The nanobody covers a mostly helical surface of an HPt domain-containing protein from Flavobacteriales, where a patch of phenylalanine, methionine and leucine side chains lies beside a polar stretch rich in serine and threonine. All structures and effects on binding described here are computed, and none has been measured.

Target sequence: MEKLYSLDFVREMAGGNEEFVKQLLELFVQTVPESVDLINKHYANNDFDALGKEAHKLKSTISTVQIPSFIDKIKEMEEIGKTGTGLERLPVLMEEFNATIPKAVEQVKEEL

Starting nanobody sequence: EVQLVESGGGLVQAGGSLRLSCVASGIDDEEQNVAWYRQPPGNERDWVATIIIGIINYADSVKGRFTVSRDNAKNTLYLQMNSLEPEDTATYYCWDRDYLIWGQGTLVTVSS

Backbone model:
């Protein structure tokens, strides 16, 4: 199965420091599931402002491990929550979010 | 438009110190994936230090002498450079990974 993420950026910034890489991957694995849960909670409660804020926090984490299939979509989720426009896109984005991000977390766990 | 502006460069004698600043404008949120690079005269840009989702790493050549910090209220990234050596002579650039943008650079010259 093709990887949903890339460690090229993290490894470039590590400069051979494997502990730095490990710390980033551990942070990713520990924090992203919480963000997934929060985003789903906010969506279920129609709290789109909170959804957008959580998407904002997650955006940098997704960029760090370079999940190319979702980098633009997380930005769209953030913008929808911030502006309140484009809400009709959220059901599809949430389906794709829940299909992609948890799977990426499981793949990253295999690196640890 | 997002812009990064470096400052604080100048001429300093070996063993001296300088503090560089990188001010981000056009951004309403925190920068999460930022770095300092440097380009010695006639050479390619070299990575110096980074903050990636709150985790800091340094190139071996500057570890212990350089310190990265950030003031999120001012959208400012700092590089404190101590015990400067002539080999540290370079144009120093800040970079934001999420916005894919570089500053224009600030020149540091370390004389022997």
């Amino acid at each position: 199965m093709e990887k949903l993420y890339s460690l090229d950026f993290v490894r470039e910034m590590a400069g051979g420091n494997e502990e730095f890489v490990k710390q980033l991957l551990e942070l990713f694995v520990q924090t992203v599931p919480e963000s997934v849960d929060l985003i789903n909670k906010h969506y279920a409660n129609n709290d789109f402002d909170a959804l957008g804020k959580e998407a904002h926090k997650l955006k940098s984490t997704i960029s760090t491990v370079q999940i190319p299939s979702f980098i633009d979509k997380i930005k769209e989720m953030e913008e929808i929550g911030k502006t309140g426009t484009g809400l009709e896109r959220l059901p599809v984005l949430m389906e794709e979010f829940n299909a992609t991000i948890p799977k990426a977390v499981e793949q990253v766990k295999e690196e640890l | 438009e997002v812009q990064l502006v470096e400052s604080g460069g100048g001429l300093v004698q070996a063993g001296g110190s300088l503090r560089l600043s990188c001010v981000a404008s056009g951004i309403d949120d925190e920068e999460q994936n930022v770095a300092w690079y440097r380009q010695p005269p006639g050479n390619e840009r070299d990575w110096v230090a980074t903050i990636i989702i709150g985790i800091i790493n340094y190139a071996d050549s500057v570890k212990g002498r350089f310190t990265v910090s950030r003031d999120n209220a001012k959208n400012t990234l700092y590089l404190q450079m101590n015990s400067l050596e002539p080999e540290d002579t370079a144009t120093y650039y800040c970079w934001d990974r999420d916005y894919l943008i570089w500053g224009q650079g600030t020149l540091v010259t370390v004389s022997s």

Numbering runs sequentially along each chain, not by an antibody scheme. Initially, the nanobody's CDR2 lays Ile52, Ile53 and Ile55 on the hydrophobic patch, with Asn57 hydrogen bonding at its edge. CDR1 and CDR3 reach the polar stretch around target Ser60, and CDR3 also touches target Phe9. Each round makes substitutions in the working design, the best nanobody so far, and is judged against it.

In round 1, Gln32Tyr/Arg97Tyr is classified as reducing predicted affinity. In CDR1, Gln32 rests on target Ser60, whereas Tyr32 finds no steady partner. In CDR3, Tyr97 touches target Phe9 as arginine does. CDR2 also loses a Phe9 contact and a hydrogen bond to the target's Met13 backbone, so the rigid rings may disturb the fit beyond their own sites. The starting design is kept.

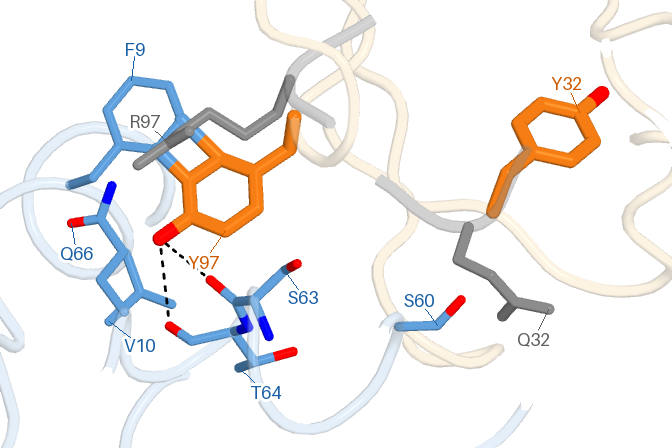
Gln32Tyr/Arg97Tyr near target Phe9 and Ser60, with old side chains in gray, new ones in orange and target residues in blue. Each close-up shows one of several predicted models, with close polar atoms joined by dashes; a bond that most other predictions lack is treated as absent in the text.

In round 2, Glu31Tyr/Ile52Leu behaves in the model as a greatly improved binder and becomes the working design. Position 31 in CDR1 has no steady target contact before or after. Leu52 keeps target Phe9, Met13, Phe20 and Leu24 but leaves Thr64. Leucine branches farther from the backbone and may settle more comfortably among these hydrophobic side chains, although neither substitution can be credited alone.

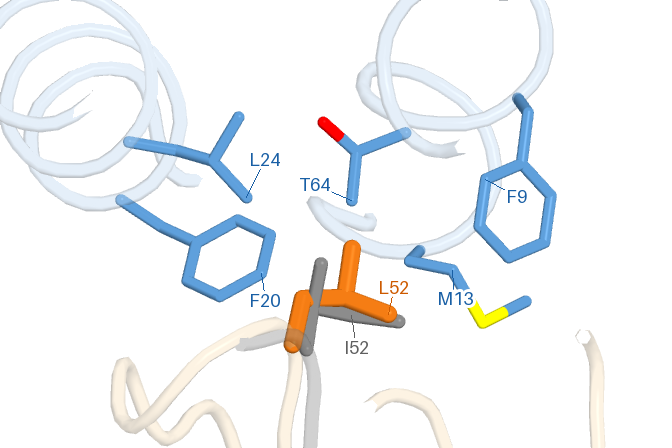
Ile52Leu among target Phe9, Met13, Phe20, Leu24 and Thr64.

The Leu52Val/Asn57Gln variant of round 3 is expected to bind far more weakly than the working design and is set aside. The model cannot place it reliably, so its contacts are unknown. Valine may underfill the patch, and the longer glutamine may overshoot the hydrogen bonds that Asn57 makes to target Asn17 and the backbone of Met13 and Ala14.

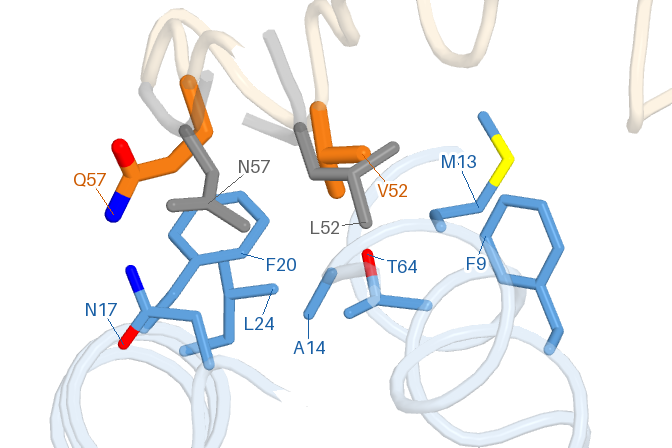
Leu52Val/Asn57Gln with target Met13, Ala14, Asn17 and Phe20.

With Asp28His/Ile55Phe in round 4, predicted binding deteriorates sharply, and the working design stands. Asp28 in CDR1 forms a salt bridge with target Lys82, which histidine does not replace. Phe55 touches the same target residues as isoleucine: Phe20, Gln23, Leu24 and Leu27. The cost could lie in the missing charge pair or in a ring that fits this surface less well.

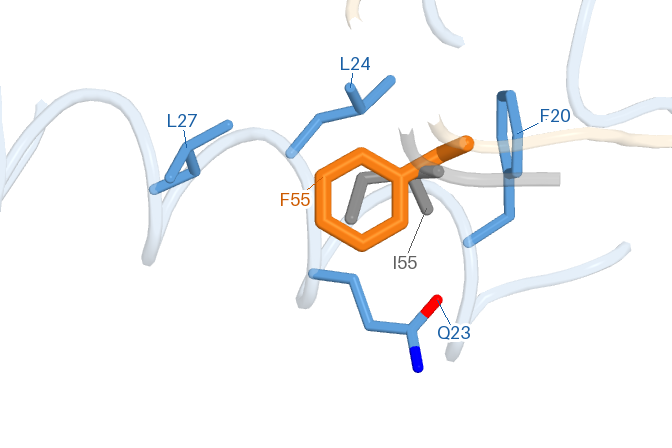
Ile55Phe against target Phe20, Gln23, Leu24 and Leu27.

Round 5 brings Ile55Arg/Arg97Ile, which is modelled to bind much worse and is discarded. Arg55 retains target Phe20 and Leu24 but loses Gln23 and Leu27, and it puts a charge on a largely nonpolar surface. Ile97 stays on target Phe9 but cannot make the hydrogen bond that Arg97 now donates to the Ser63 backbone. New contacts with target Gly15 and Thr64 apparently do not compensate.

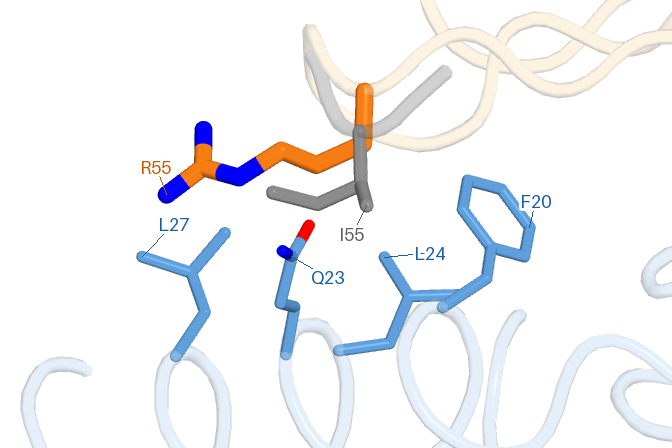
Ile55Arg beside target Phe20, Gln23, Leu24 and Leu27.

In round 6, Thr50Ala/Asp98Tyr falls in the affinity-reducing class by prediction and is not retained. Position 50 in CDR2 touches target Met13 either way. In CDR3, Asp98 hydrogen bonds to target Ser60 and Ser63, while Tyr98 instead lies against Lys59 and Lys75. Nanobody Asp29 also loses its bond to target His56. Near these serines and lysines, a carboxylate probably serves better than a ring.

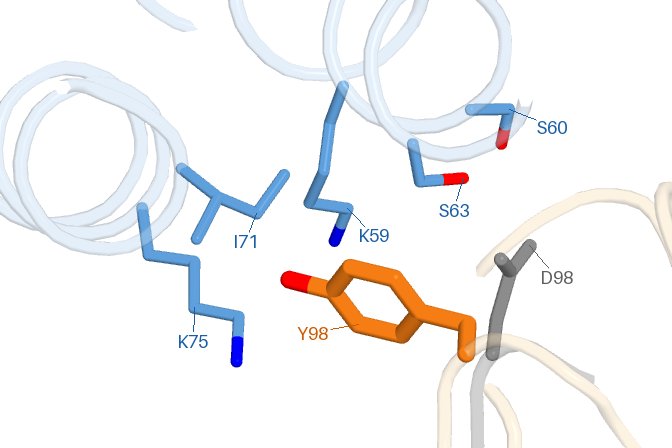
Asp98Tyr with target Lys59, Ser60, Ser63 and Lys75.

In round 7, Leu52Arg/Arg97Tyr behaves computationally as a severely compromised binder and is dropped. No dependable binding arrangement emerges. Arginine would bring a charge into the space among target Phe9, Met13, Phe20 and Leu24, a plausible cause, though Tyr97 may contribute.

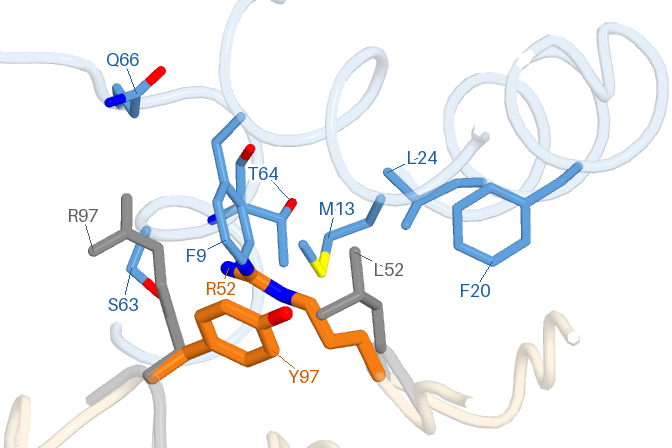
Leu52Arg/Arg97Tyr laid onto the earlier design's pose, near target Phe9, Met13, Phe20 and Leu24.

Round 8's Leu52Tyr/Arg97Tyr should, by the model, bind far more weakly than the working design, which remains in place. Tyr52 keeps target Phe9 and Met13 and bonds to the Ser60 backbone, but abandons Phe20 and Leu24. Tyr97 adds target Met13 while giving up the Ser63 bond. Nanobody Asp29 and Gln32 lose target His56 and Ser60, respectively, although Asn33 gains a bond to Ser60. The new polar contacts seem a poor exchange for hydrophobic packing.

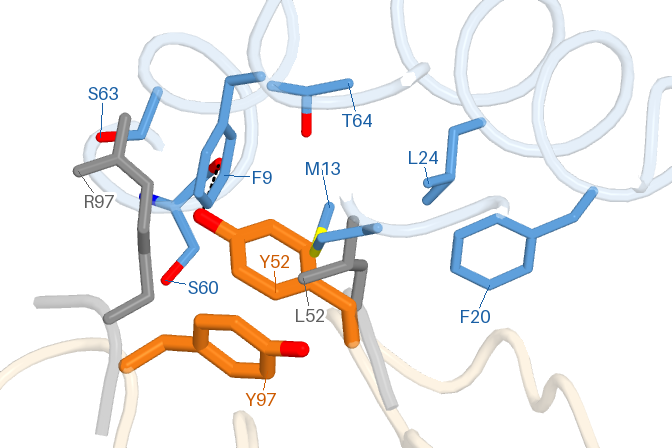
Leu52Tyr/Arg97Tyr with target Phe9, Met13, Phe20, Leu24 and Ser60.

With Ile55Leu/Arg97Lys in round 9, predicted binding improves, and both substitutions enter the working design. Leu55 covers the same four target residues as isoleucine. Lys97 keeps target Phe9 and the positive charge but loses the Ser63 backbone bond, and nanobody Asp29 no longer bonds to target His56. The contacts do not explain the gain, which may reflect a subtler match of shape.

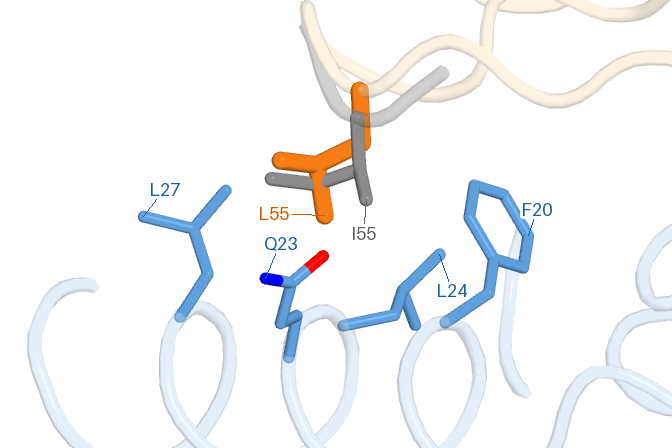
Ile55Leu on target Phe20, Gln23, Leu24 and Leu27.

Round 10 introduces Asp28Gly/Asp98Leu, which is computed to bind worse and is left behind. Asp28 by now has no steady partner, and Gly28 only grazes target His56. Leu98 trades a hydrogen bond to target Ser63 for packing on Lys59. Nanobody Asn33 picks up a bond to Ser63, but nothing replaces the negative charge near the lysine, which may matter more.

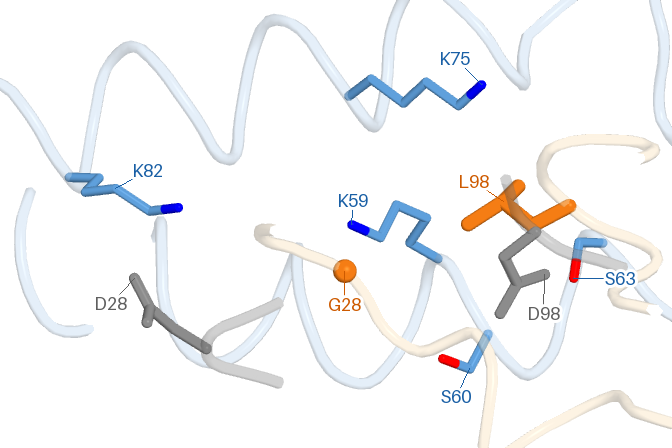
Asp28Gly/Asp98Leu with target Lys59, Ser63 and Lys82.

In round 11, Asn33Thr/Leu52Phe is classed as strongly reducing predicted affinity and is not adopted. Thr33 in CDR1 gives up asparagine's bond to the target's Ser60 backbone, instead touching Phe9 and bonding to Thr64. Phe52 keeps leucine's partners and adds Thr64. Nanobody Tyr31 gains contacts, but Gln32, Thr50 and Ile53 lose target Ser60, Met13 and Leu27, respectively, suggesting that the loops are pushed into a poorer fit.

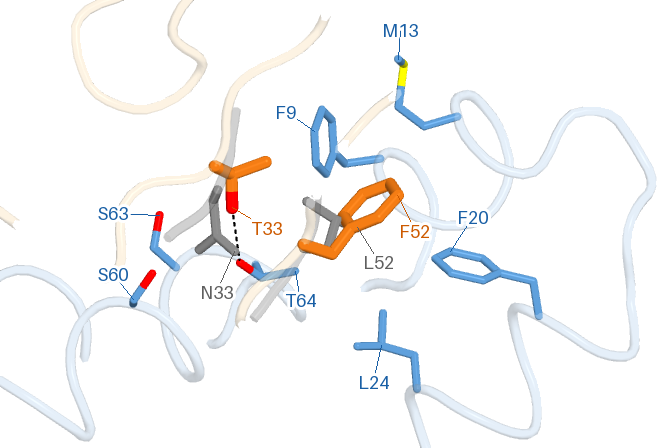
Asn33Thr/Leu52Phe with target Phe9, Phe20, Ser60 and Thr64.

In round 12, Ile53Arg/Leu55Gly acts in the model as a badly impaired binder with no trustworthy placement, and the working design is unchanged. Ile53 ordinarily spans target Leu24, Leu27, Ser60, Thr61 and Thr64, with Leu55 beside it. Charging one position and removing the other's side chain probably dismantles much of the hydrophobic interface.

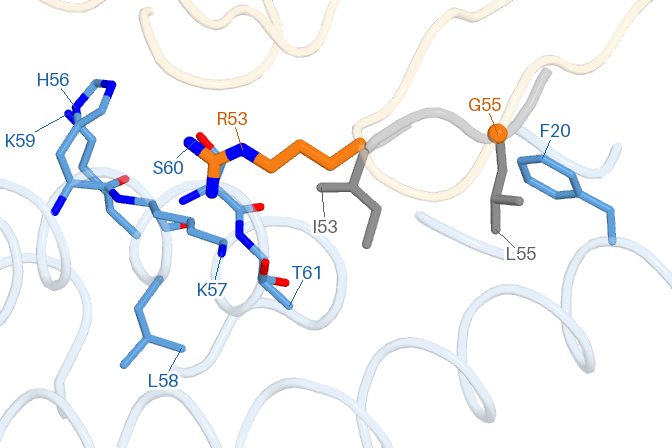
Ile53Arg/Leu55Gly laid onto the earlier design's pose, near target Phe20, Ser60 and Thr61.

The Asn33Lys/Asp98Leu variant of round 13 is predicted to show much weaker binding and is passed over. Lys33 loses the bond to the target's Ser60 backbone and gains no steady contact. Leu98 merely brushes target Ser63, and nanobody Gln32 leaves Ser60. Both loops thus appear to lose their hold on the polar stretch.

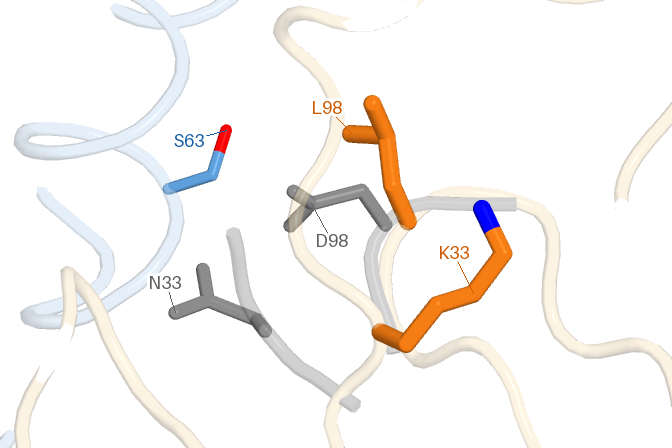
Asn33Lys/Asp98Leu near target Ser63, with the old binder laid onto the new pose.

For Asp28Tyr/Asp98Leu in round 14, modelled binding declines, so the working design stays. Tyr28 scarcely reaches target His56, while Leu98 again exchanges Ser63 for Lys59 and nanobody Asn33 bonds to Ser63. Glycine and tyrosine at 28 give similar outcomes, which points toward the shared Asp98Leu, although both variants also remove the charge of Asp28.

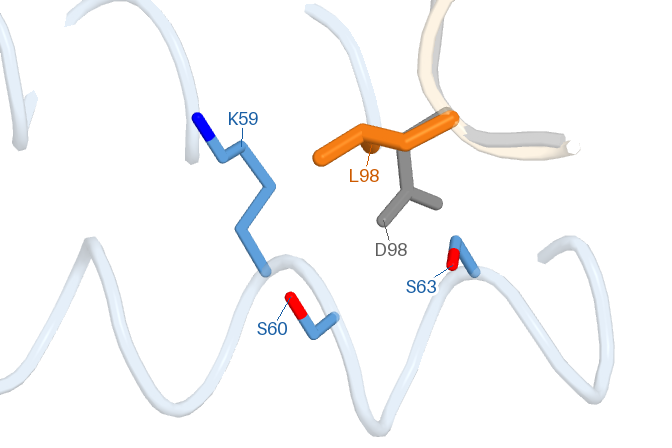
Asp98Leu beside target Lys59, Ser60 and Ser63.

Round 15 tests Asn33Gly/Ala35Ile, which is calculated to bind far worse and is not kept. Ile35 in CDR1 packs against target Met13, which alanine hardly reaches, and nanobody Lys97 gains a bond to target Ser63. Gly33, however, makes no steady contact. Every replacement of Asn33 tried has lost the Ser60 backbone bond, suggesting that this bond helps position CDR1.

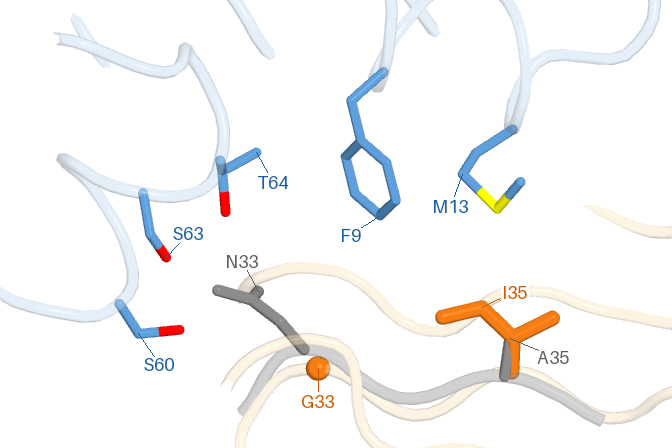
Asn33Gly/Ala35Ile with target Met13, Ser60 and Ser63.

In round 16, Lys97Leu/Asp98Asn is classified by the model as affinity-reducing and is put aside. Leu97 still touches target Phe9 and Asn98 still bonds to Ser63, but both charges are gone. Framework Trp47 gains contacts from target Met13 to Gly15, while nanobody Leu52 loses Phe9 and Asn57 loses its Met13 bond. Either the neutralized loop or this rearrangement could be responsible.

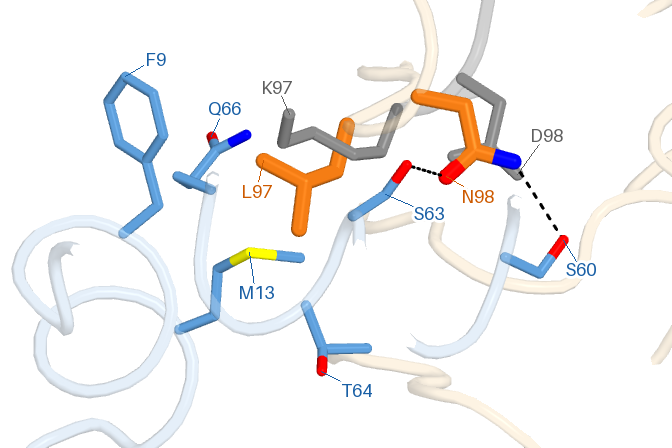
Lys97Leu/Asp98Asn with target Phe9, Met13 and Ser63.

In round 17, Asp98Glu/Leu100Pro behaves as an improved binder in the prediction and becomes the working design. Glutamate, one carbon longer than aspartate, exchanges the hydrogen bond to target Ser63 for a salt bridge with Lys59, and nanobody Lys97 now packs on Ser63. Position 100 has no steady contact in either form. The charge pair is an attractive explanation, but proline may also help by stiffening CDR3.

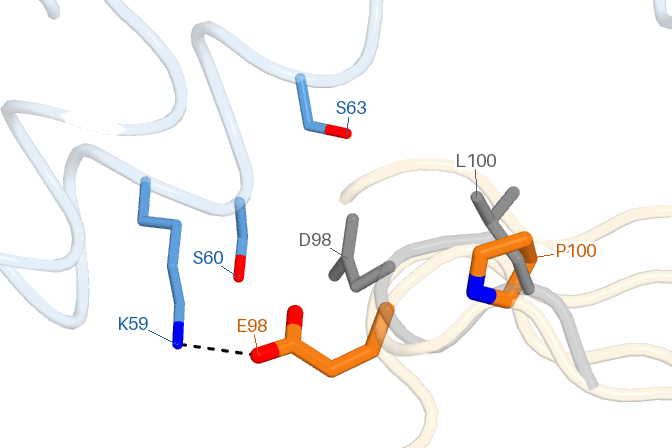
Asp98Glu/Leu100Pro near target Lys59, Ser60 and Ser63.

Round 18's Gln32Ile/Asn57Tyr is expected to bind far more weakly than the working design and is discarded. The model finds no convincing complex, as with the earlier replacement of Asn57. Tyrosine is unlikely to reproduce the compact amide's bonds to target Met13, Ala14 and Asn17, though removing Gln32 from target Ser60 may also count.

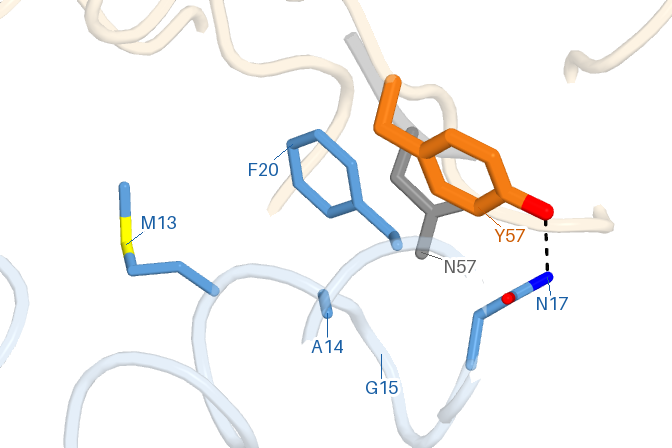
Asn57Tyr near target Met13, Ala14, Asn17 and Phe20.

With Gln32Leu/Leu55Asn in round 19, predicted binding deteriorates markedly, and the working design is retained. Leu32 loses target Ser60, and the polar Asn55 keeps Phe20 and Leu24 but not Gln23 or Leu27. Nanobody Tyr31 and Trp47 gain contacts, yet Glu30, Ile53 and Asn57 lose links to target His56, Ser60 and Met13, respectively. Thinner coverage of the hydrophobic patch probably contributes.

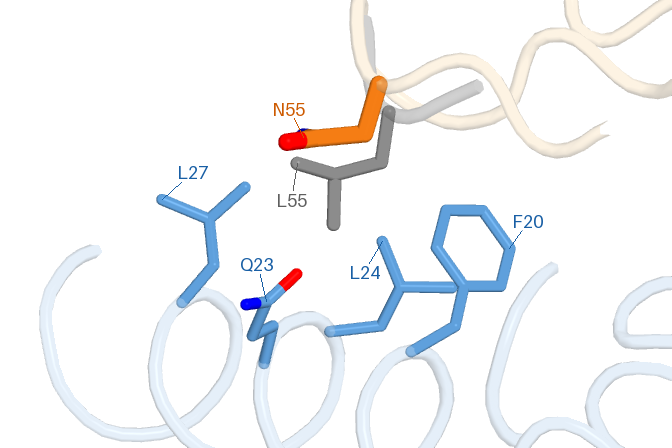
Leu55Asn with target Phe20, Gln23, Leu24 and Leu27.

The best design overall is that of round 17, carrying Glu31Tyr/Ile52Leu/Ile55Leu/Arg97Lys/Asp98Glu/Leu100Pro. Its interface is modelled with confidence, and it is predicted to bind far better than the starting nanobody.

Final nanobody sequence: EVQLVESGGGLVQAGGSLRLSCVASGIDDEYQNVAWYRQPPGNERDWVATILIGLINYADSVKGRFTVSRDNAKNTLYLQMNSLEPEDTATYYCWDKEYPIWGQGTLVTVSS

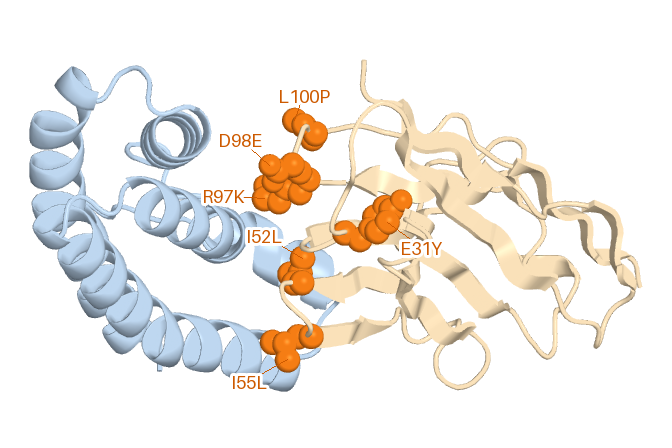
The whole final complex, with the target in pale blue, the nanobody in pale orange and side chains that differ from the start as orange spheres.

Because substitutions come in pairs, the preferences of single positions remain inferences. The predictions favor medium-sized aliphatic side chains in CDR2: Leu52 on target Phe9, Met13 and Phe20, Ile53 between Leu24, Leu27 and the polar stretch, and Leu55 along Phe20, Gln23, Leu24 and Leu27. Nanobody Trp47 and Thr50 on target Met13, and Trp95 on Phe9, complete the packing.

Around this core, the predictions favor amides: Asn57 for target Asn17 and the Met13 and Ala14 backbone, and Gln32 and Asn33 for Ser60. Nanobody Glu30 adds a bond to target His56. In CDR3 they favor a long, positively charged side chain at 97, lying on target Phe9, and an acid at 98, preferably a glutamate that reaches Lys59. Tyr31 and Pro100 accompany predicted gains without steady contacts of their own. The changes to avoid are aromatic, charged, polar or undersized residues in the CDR2 core, replacement of the three amides, and neutral residues at 97 or 98.